# Nanobody substitutions at a mixed nonpolar and charged site on a PIN domain

The site on this PIN domain-containing protein poses a problem of mixed chemistry. Its helices and loops set nonpolar side chains right beside acidic and basic ones, so a binder must cover the former without stranding the latter. The structures and binding outcomes described here were all computed, and none was checked by experiment.

Target sequence: MKVLLDSHAVYWWTIGSDRLSLTARSLIEDKANTILVSAVSFYELDNKMRLKKLDLKPQELRAAVSASGLQTLAITDLHAELAAAFEWDHRDPWDRILAAQARLEHCALVSVDGAFDAVLHKRVW

Starting nanobody sequence: QVQLQESGGGLVQPGGSLRLSCAASGTVNDRAIKGWYRQAPGKERELVASIYFFGATYYAESVEGRFTISRDNVKNTLYLQMNSLKPEDTAMYYCRDYDSGSWGQGTQVTVSS

Numbering runs sequentially along each chain and follows no antibody scheme. Every substitution was made in the nanobody, and the contact partners named belong to the target.

## 1. Asn29Asp + Ser50Gly

In the starting design, Asn29 in CDR1 hydrogen-bonded to Asp18 and the Gly16 backbone, and Ser50 in CDR2 to Glu60. Against the target, this mutant was predicted to perform far worse than the start, and no reliable complex emerged. Aspartate may have repelled Asp18, while glycine had no hydroxyl to offer Glu60. Either could have been responsible.

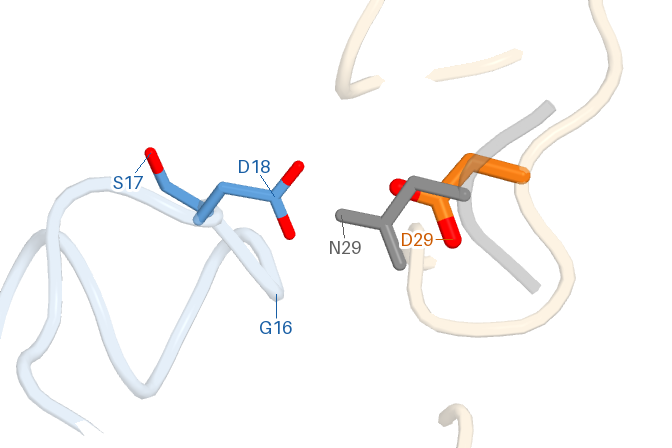
Asn29Asp near the target's Gly16, Ser17 and Asp18, with the old side chain gray, the new one orange and target residues blue. Dashes in these pictures mark polar contacts in a single prediction; the discussion ignores those that don't recur across predictions.

## 2. Ile33Trp + Ser50Lys + Arg96Tyr

Ile33 in CDR1 lay against Ile15, their backbones hydrogen-bonded. Ser50 bonded to Glu60, and Arg96 in CDR3 formed a salt bridge with Asp55. The binder with these substitutions was predicted to underperform the start by a wide margin. Its placement was uncertain, but added bulk at positions 33 and 50 and the loss of arginine's charge were all plausible causes.

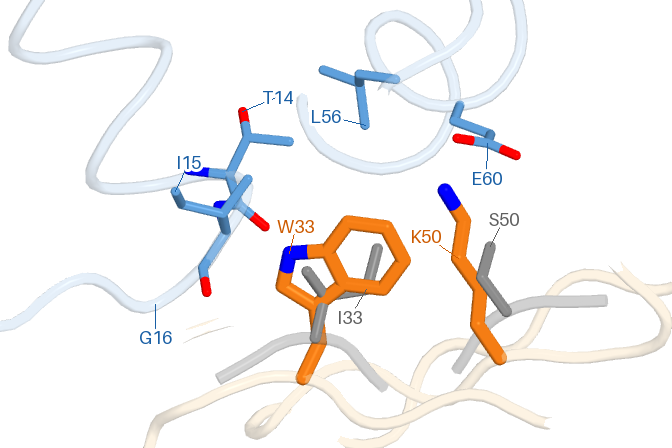
Ile33Trp and Ser50Lys with the target's Thr14, Ile15, Gly16, Leu56 and Glu60.

## 3. Tyr98Ser

Tyr98 in CDR3 rested on Ile15 and Leu56 and hydrogen-bonded to Glu60. Benchmarked against the start, this mutant ranked far lower for predicted binding, with no dependable pose. Serine kept a hydroxyl but was probably too short to cover the nonpolar pair or reach the carboxylate.

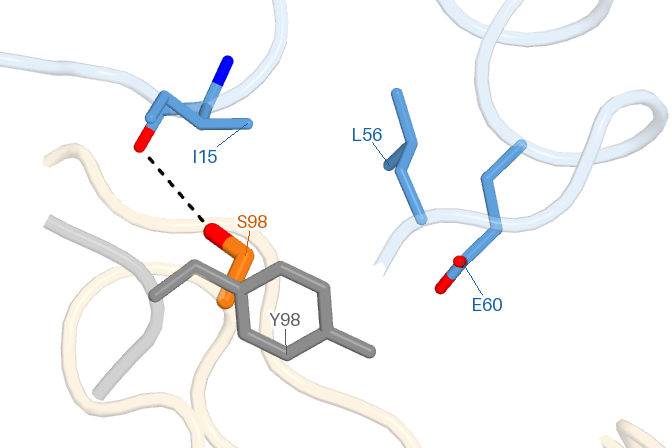
Tyr98Ser with the target's Ile15, Leu56 and Glu60.

## 4. Arg31Gly + Ser50Leu

Arg31 in CDR1 formed a salt bridge with Glu29 while lying against the like-charged Arg25, and Ser50 bonded to Glu60. The mutant was computed to perform much worse than the start and could not be placed with confidence. Neither new side chain could maintain the old polar interaction, and leucine may also have crowded Glu60.

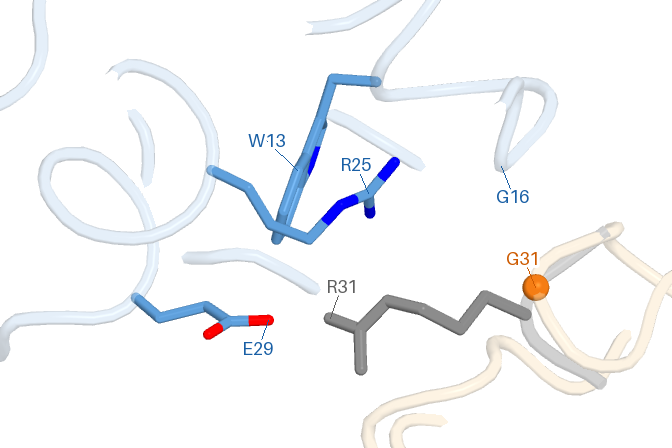
Arg31Gly with the target's Trp13, Gly16, Arg25 and Glu29.

## 5. Ala32Arg + Ile33Gln

Ala32 in CDR1 only grazed Ile15 and Gly16, whereas Ile33 met Ile15 through both side chain and backbone. The resulting binder was predicted to fall far short of the start, and its pose was unresolved. Arginine may have lacked room, or glutamine may have been too polar a partner for Ile15.

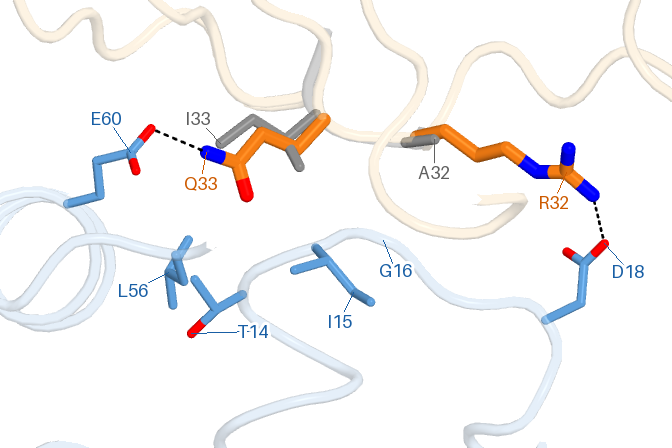
Ala32Arg and Ile33Gln with the target's Thr14, Ile15, Gly16, Asp18, Leu56 and Glu60.

## 6. Tyr98Glu

Tyr98 linked the nonpolar Ile15 and Leu56 with the acidic Glu60. Compared with the start, the glutamate mutant ranked far lower for modelled binding and gave no trustworthy complex. As with serine, losing the ring was a likely cause, perhaps compounded by a negative charge near Glu60.

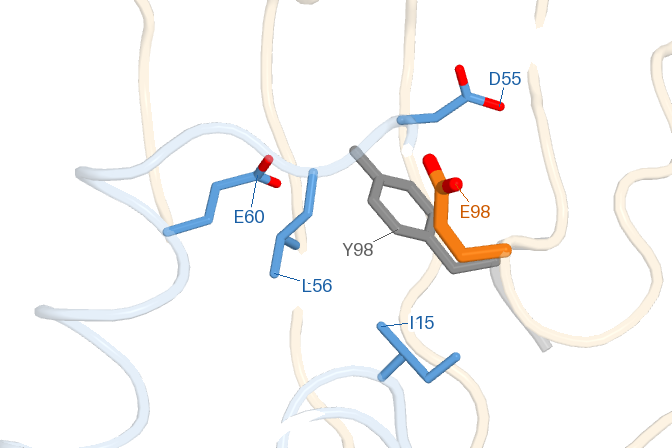
Tyr98Glu with the target's Ile15, Asp55, Leu56 and Glu60.

## 7. Asp30Pro

Asp30 in CDR1 had no stable contact with the target. This mutant was predicted to perform better than the start and became the best design so far. Proline made no lasting contact either, so the contacts did not explain the gain. It may have stiffened the loop between Asn29 and Arg31, or helped by removing a negative charge.

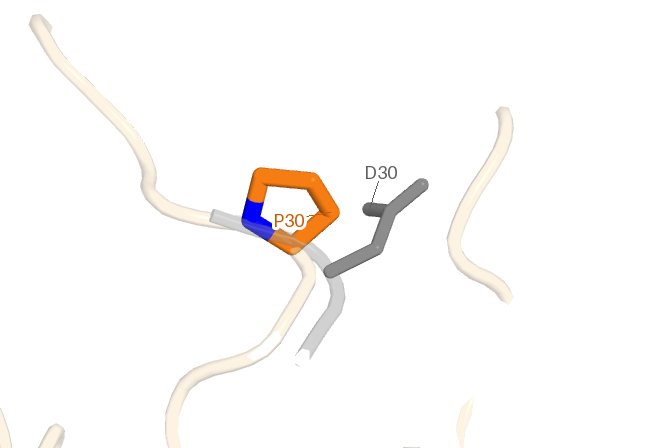
Asp30Pro, with no target residue close enough to be drawn.

## 8. Tyr52Phe + Phe54Leu

In CDR2, Tyr52 touched Ala64 and hydrogen-bonded to the Glu60 backbone, while Phe54 lay against Trp13 and Ala67. The binder with both substitutions was predicted to outbind the best design so far, and both joined Pro30.

Phe52 now packed against Thr14, Ala64 and Ala67, and Leu54 against Ala67 and Ser68. The binder's Ala56 reached Ala63, although its Arg31 lost contact with Gly16. Broader nonpolar coverage of the helix apparently outweighed the lost hydrogen bond, but this mutant could not separate the two substitutions.

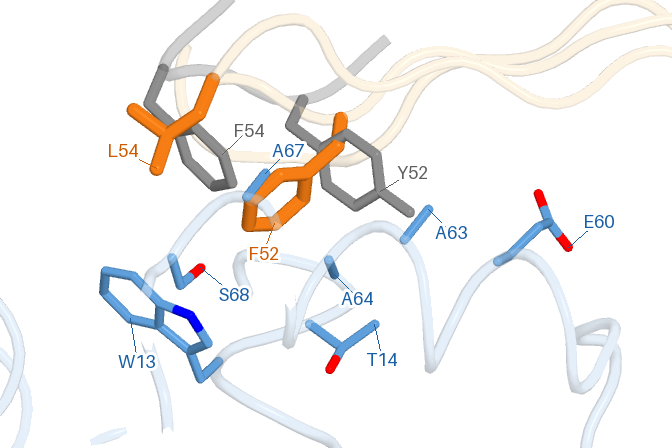
Tyr52Phe and Phe54Leu with the target's Trp13, Thr14, Glu60, Ala63, Ala64, Ala67 and Ser68.

## 9. Ser50Asn + Tyr58Arg + Tyr98Asp

All three original residues met Glu60. Ser50 and Tyr98 hydrogen-bonded to it, with Tyr98 also covering Ile15 and Leu56, and Tyr58 in CDR2 lay across it and Gln59. Benchmarked against the best design so far, the mutant ranked far lower for predicted binding, without a credible pose. Given the earlier results at position 98, losing that tyrosine may have been enough.

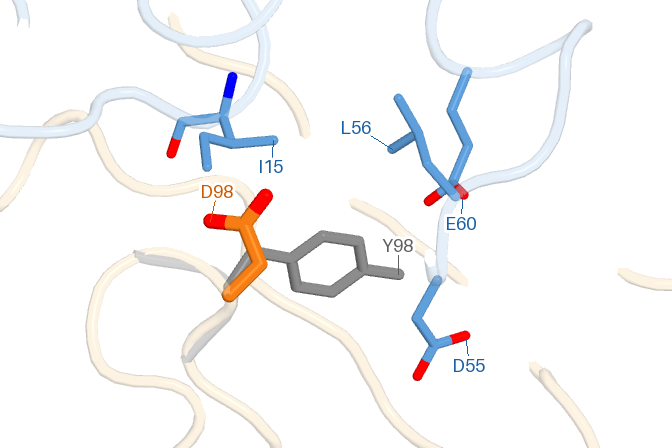
Tyr98Asp laid onto the earlier design's pose, with the target's Ile15, Asp55, Leu56 and Glu60.

## 10. Ile33Met + Lys34Arg + Asp99Glu

Ile33 contacted Ile15, and its CDR1 neighbor Lys34 had no steady partner. Asp99 in CDR3 hydrogen-bonded to Ser17 but sat close to the like-charged Asp18. Against the target, the mutant was computed to perform better than the best design so far, and all three substitutions were carried forward.

Met33 preserved the packing and backbone bond with Ile15, and Arg34 still made no stable contact. Glu99 lay against Gly16 and Ser17, without the hydrogen bond or the close approach to Asp18. Reduced repulsion may have helped, though no substitution could be credited alone.

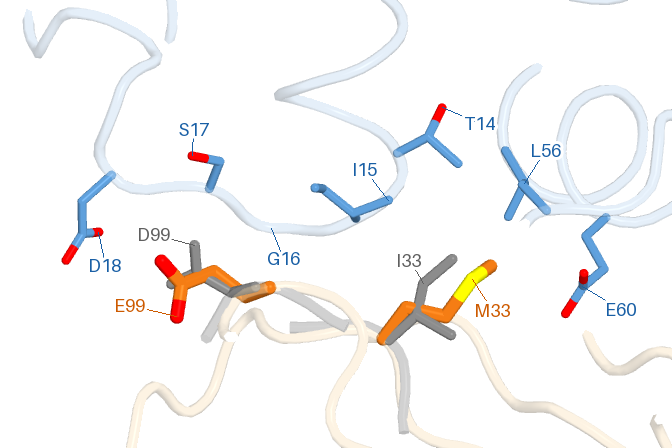
Ile33Met and Asp99Glu with the target's Thr14, Ile15, Gly16, Ser17, Asp18, Leu56 and Glu60.

## 11. Phe52Ser + Tyr58Lys

Phe52 now sat among Trp13, Thr14, Ala64 and Ala67, and Tyr58 covered Gln59 and Glu60. The binder lacking both rings was predicted to underperform the best design so far severely, and no convincing pose was found. Serine probably left the nonpolar patch uncovered, and lysine may have been a poor replacement for a flat ring.

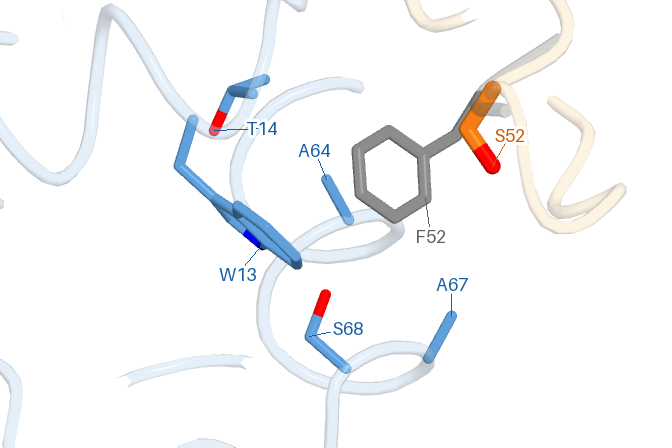
Phe52Ser laid onto the earlier design's pose, with the target's Trp13, Thr14, Ala64, Ala67 and Ser68.

## 12. Ser50Asn + Ala56Leu + Tyr98Arg

Ser50 bonded to Glu60, Ala56 in CDR2 touched Ala63, and Tyr98 spanned Ile15, Leu56 and Glu60. Set against the best design so far, the mutant ranked far lower for computed binding.

Asn50 and the new leucine kept their predecessors' partners, and Arg98 formed salt bridges with Asp55 and Glu60. However, position 98 no longer covered Ile15 or the target's Leu56, and Phe52 lost Trp13 and Ala67. The new charge pairs apparently did not repay the lost packing.

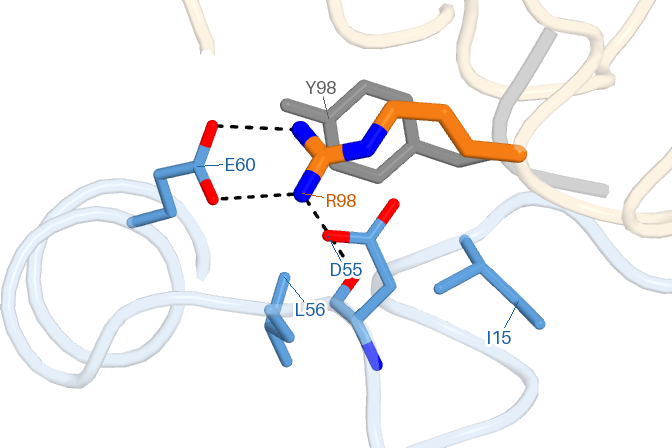
Tyr98Arg with the target's Ile15, Asp55, Leu56 and Glu60.

## 13. Arg31Lys + Ala56Val + Tyr58Lys

Arg31 paired with Glu29 beside Arg25, Ala56 touched Ala63, and Tyr58 lay over Gln59 and Glu60. The mutant was predicted to perform far worse than the best design so far.

Lys31 lost the salt bridge yet stayed near the positive Arg25. Val56 met Ala67 instead of Ala63, Lys58 retained only Gln59, and Phe52 again lost Trp13 and Ala67. Both an uncompensated charge and a shifted CDR2 could have contributed.

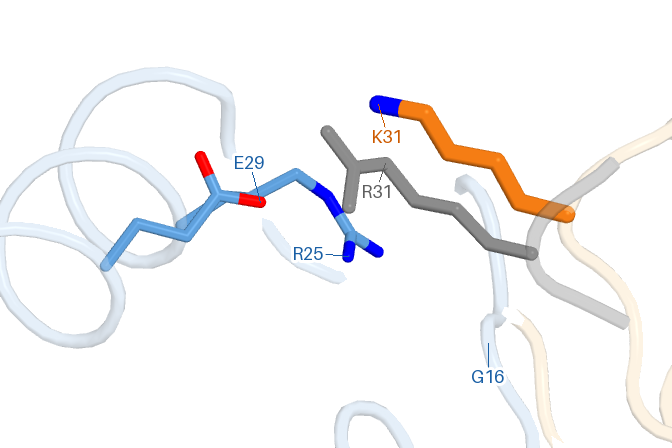
Arg31Lys with the target's Gly16, Arg25 and Glu29.

## 14. Arg31Asp + Phe53Arg

Arg31 lay against Arg25 and paired with Glu29, while Phe53 in CDR2 rested on Trp13. The binder with these substitutions was predicted to underperform the best design so far.

Asp31 formed a salt bridge with Arg25. Arg53 kept the Trp13 contact and took over the pairing with Glu29, but also came close to Arg25, while Glu99 lost Gly16. The repulsion seems to have been relocated, and arginine may have suited Trp13 less well than a ring.

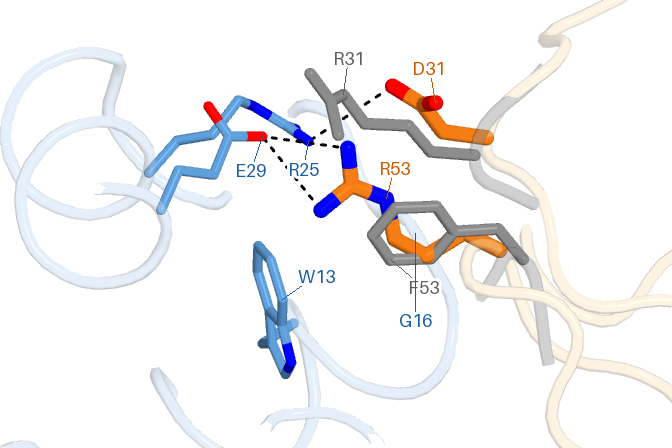
Arg31Asp and Phe53Arg with the target's Trp13, Gly16, Arg25 and Glu29.

## 15. Phe53Leu + Leu54Phe + Tyr58Asn

Phe53 contacted Trp13, Leu54 touched Ser68, and Tyr58 covered Gln59 and Glu60. Benchmarked against the best design so far, this mutant ranked much lower for predicted binding.

Leu53 and Phe54 both met Trp13, while Asn58 hydrogen-bonded to Gln59 but left Glu60. Phe52 lost Trp13, Thr14 and Ala67. The restored ring at position 54 may have displaced it, although the other substitutions could also have contributed.

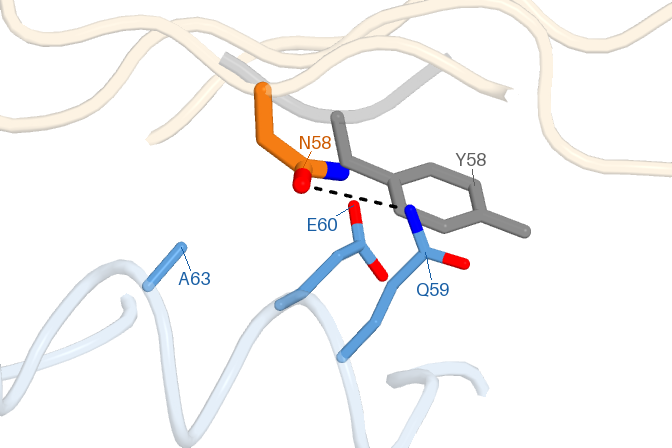
Tyr58Asn with the target's Gln59, Glu60 and Ala63.

## 16. Phe52Tyr

Phe52 packed among Trp13, Thr14, Ala64 and Ala67. Against the target, the tyrosine mutant was computed to perform worse than the best design so far. Tyr52 hydrogen-bonded to Trp13 and Ser68 and kept the other contacts, but no longer packed against Trp13. Burying the hydroxyl probably cost more than its bonds returned.

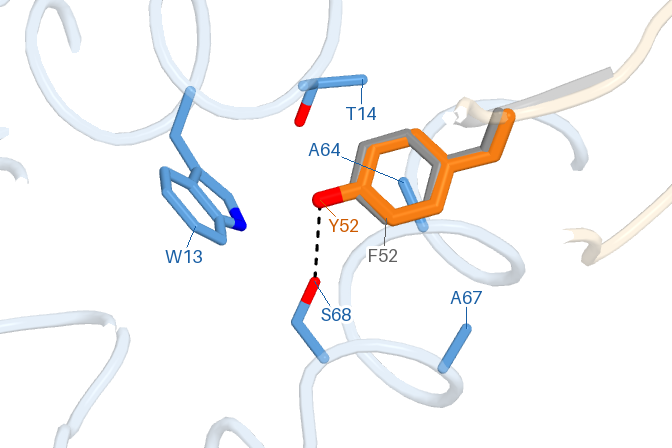
Phe52Tyr with the target's Trp13, Thr14, Ala64, Ala67 and Ser68.

## 17. Ser50Arg

Ser50 hydrogen-bonded to Glu60. The binder with arginine there was predicted to fall well below the best design so far, a large loss. Arg50 formed salt bridges with Asp55 and Glu60, but framework Leu47 lost contact with Glu60, and Phe52 with Trp13 and Ala67. The long side chain likely pushed the surrounding packing out of place.

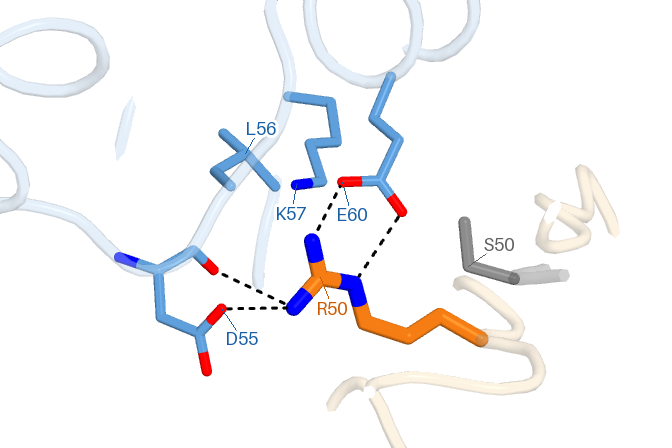
Ser50Arg with the target's Asp55, Leu56, Lys57 and Glu60.

## What the predictions favor

The best design overall was mutant 10, carrying Asp30Pro + Ile33Met + Lys34Arg + Tyr52Phe + Phe54Leu + Asp99Glu. Its predicted binding ranked far above the start, and its interface was modelled with confidence.

Final nanobody sequence: QVQLQESGGGLVQPGGSLRLSCAASGTVNPRAMRGWYRQAPGKERELVASIFFLGATYYAESVEGRFTISRDNVKNTLYLQMNSLKPEDTAMYYCRDYESGSWGQGTQVTVSS

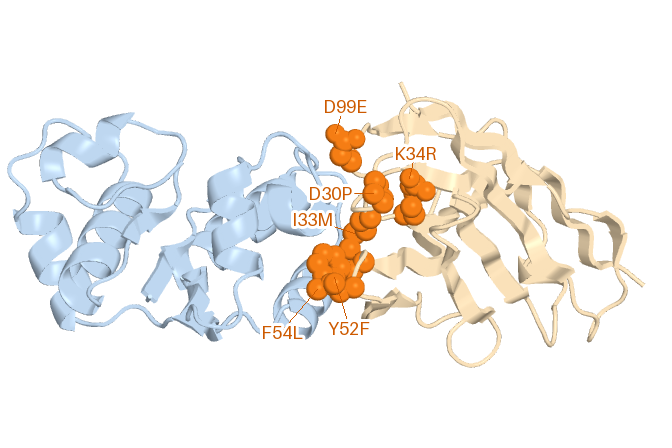
The whole final complex, with the target pale blue, the binder pale orange and side chains that differ from the start as orange spheres.

The predictions favored a binder anchored by two rings: Tyr98, covering Ile15 and Leu56 while bonding to Glu60, and Phe52, without a hydroxyl, among Trp13, Thr14, Ala64 and Ala67. They also favored a small hydrogen-bonding serine at position 50 and proline at position 30.

The evidence elsewhere came from combined substitutions and was less certain. It pointed to a flexible nonpolar side chain at 33 against Ile15, aromatic rings at 53 and 58, and leucine at 54 with alanine at 56 along the helix. Around the edge, the preferred design kept Asn29 bonded to Asp18, Arg31 paired with Glu29, Arg96 paired with Asp55, and Glu99 clear of Asp18.

The predictions argued against small or charged replacements at 98, a long side chain at 50, and changes that pulled Phe52 away from Trp13 and Ala67. New salt bridges and hydrogen bonds repeatedly failed to improve predicted binding when nonpolar packing was lost along with them.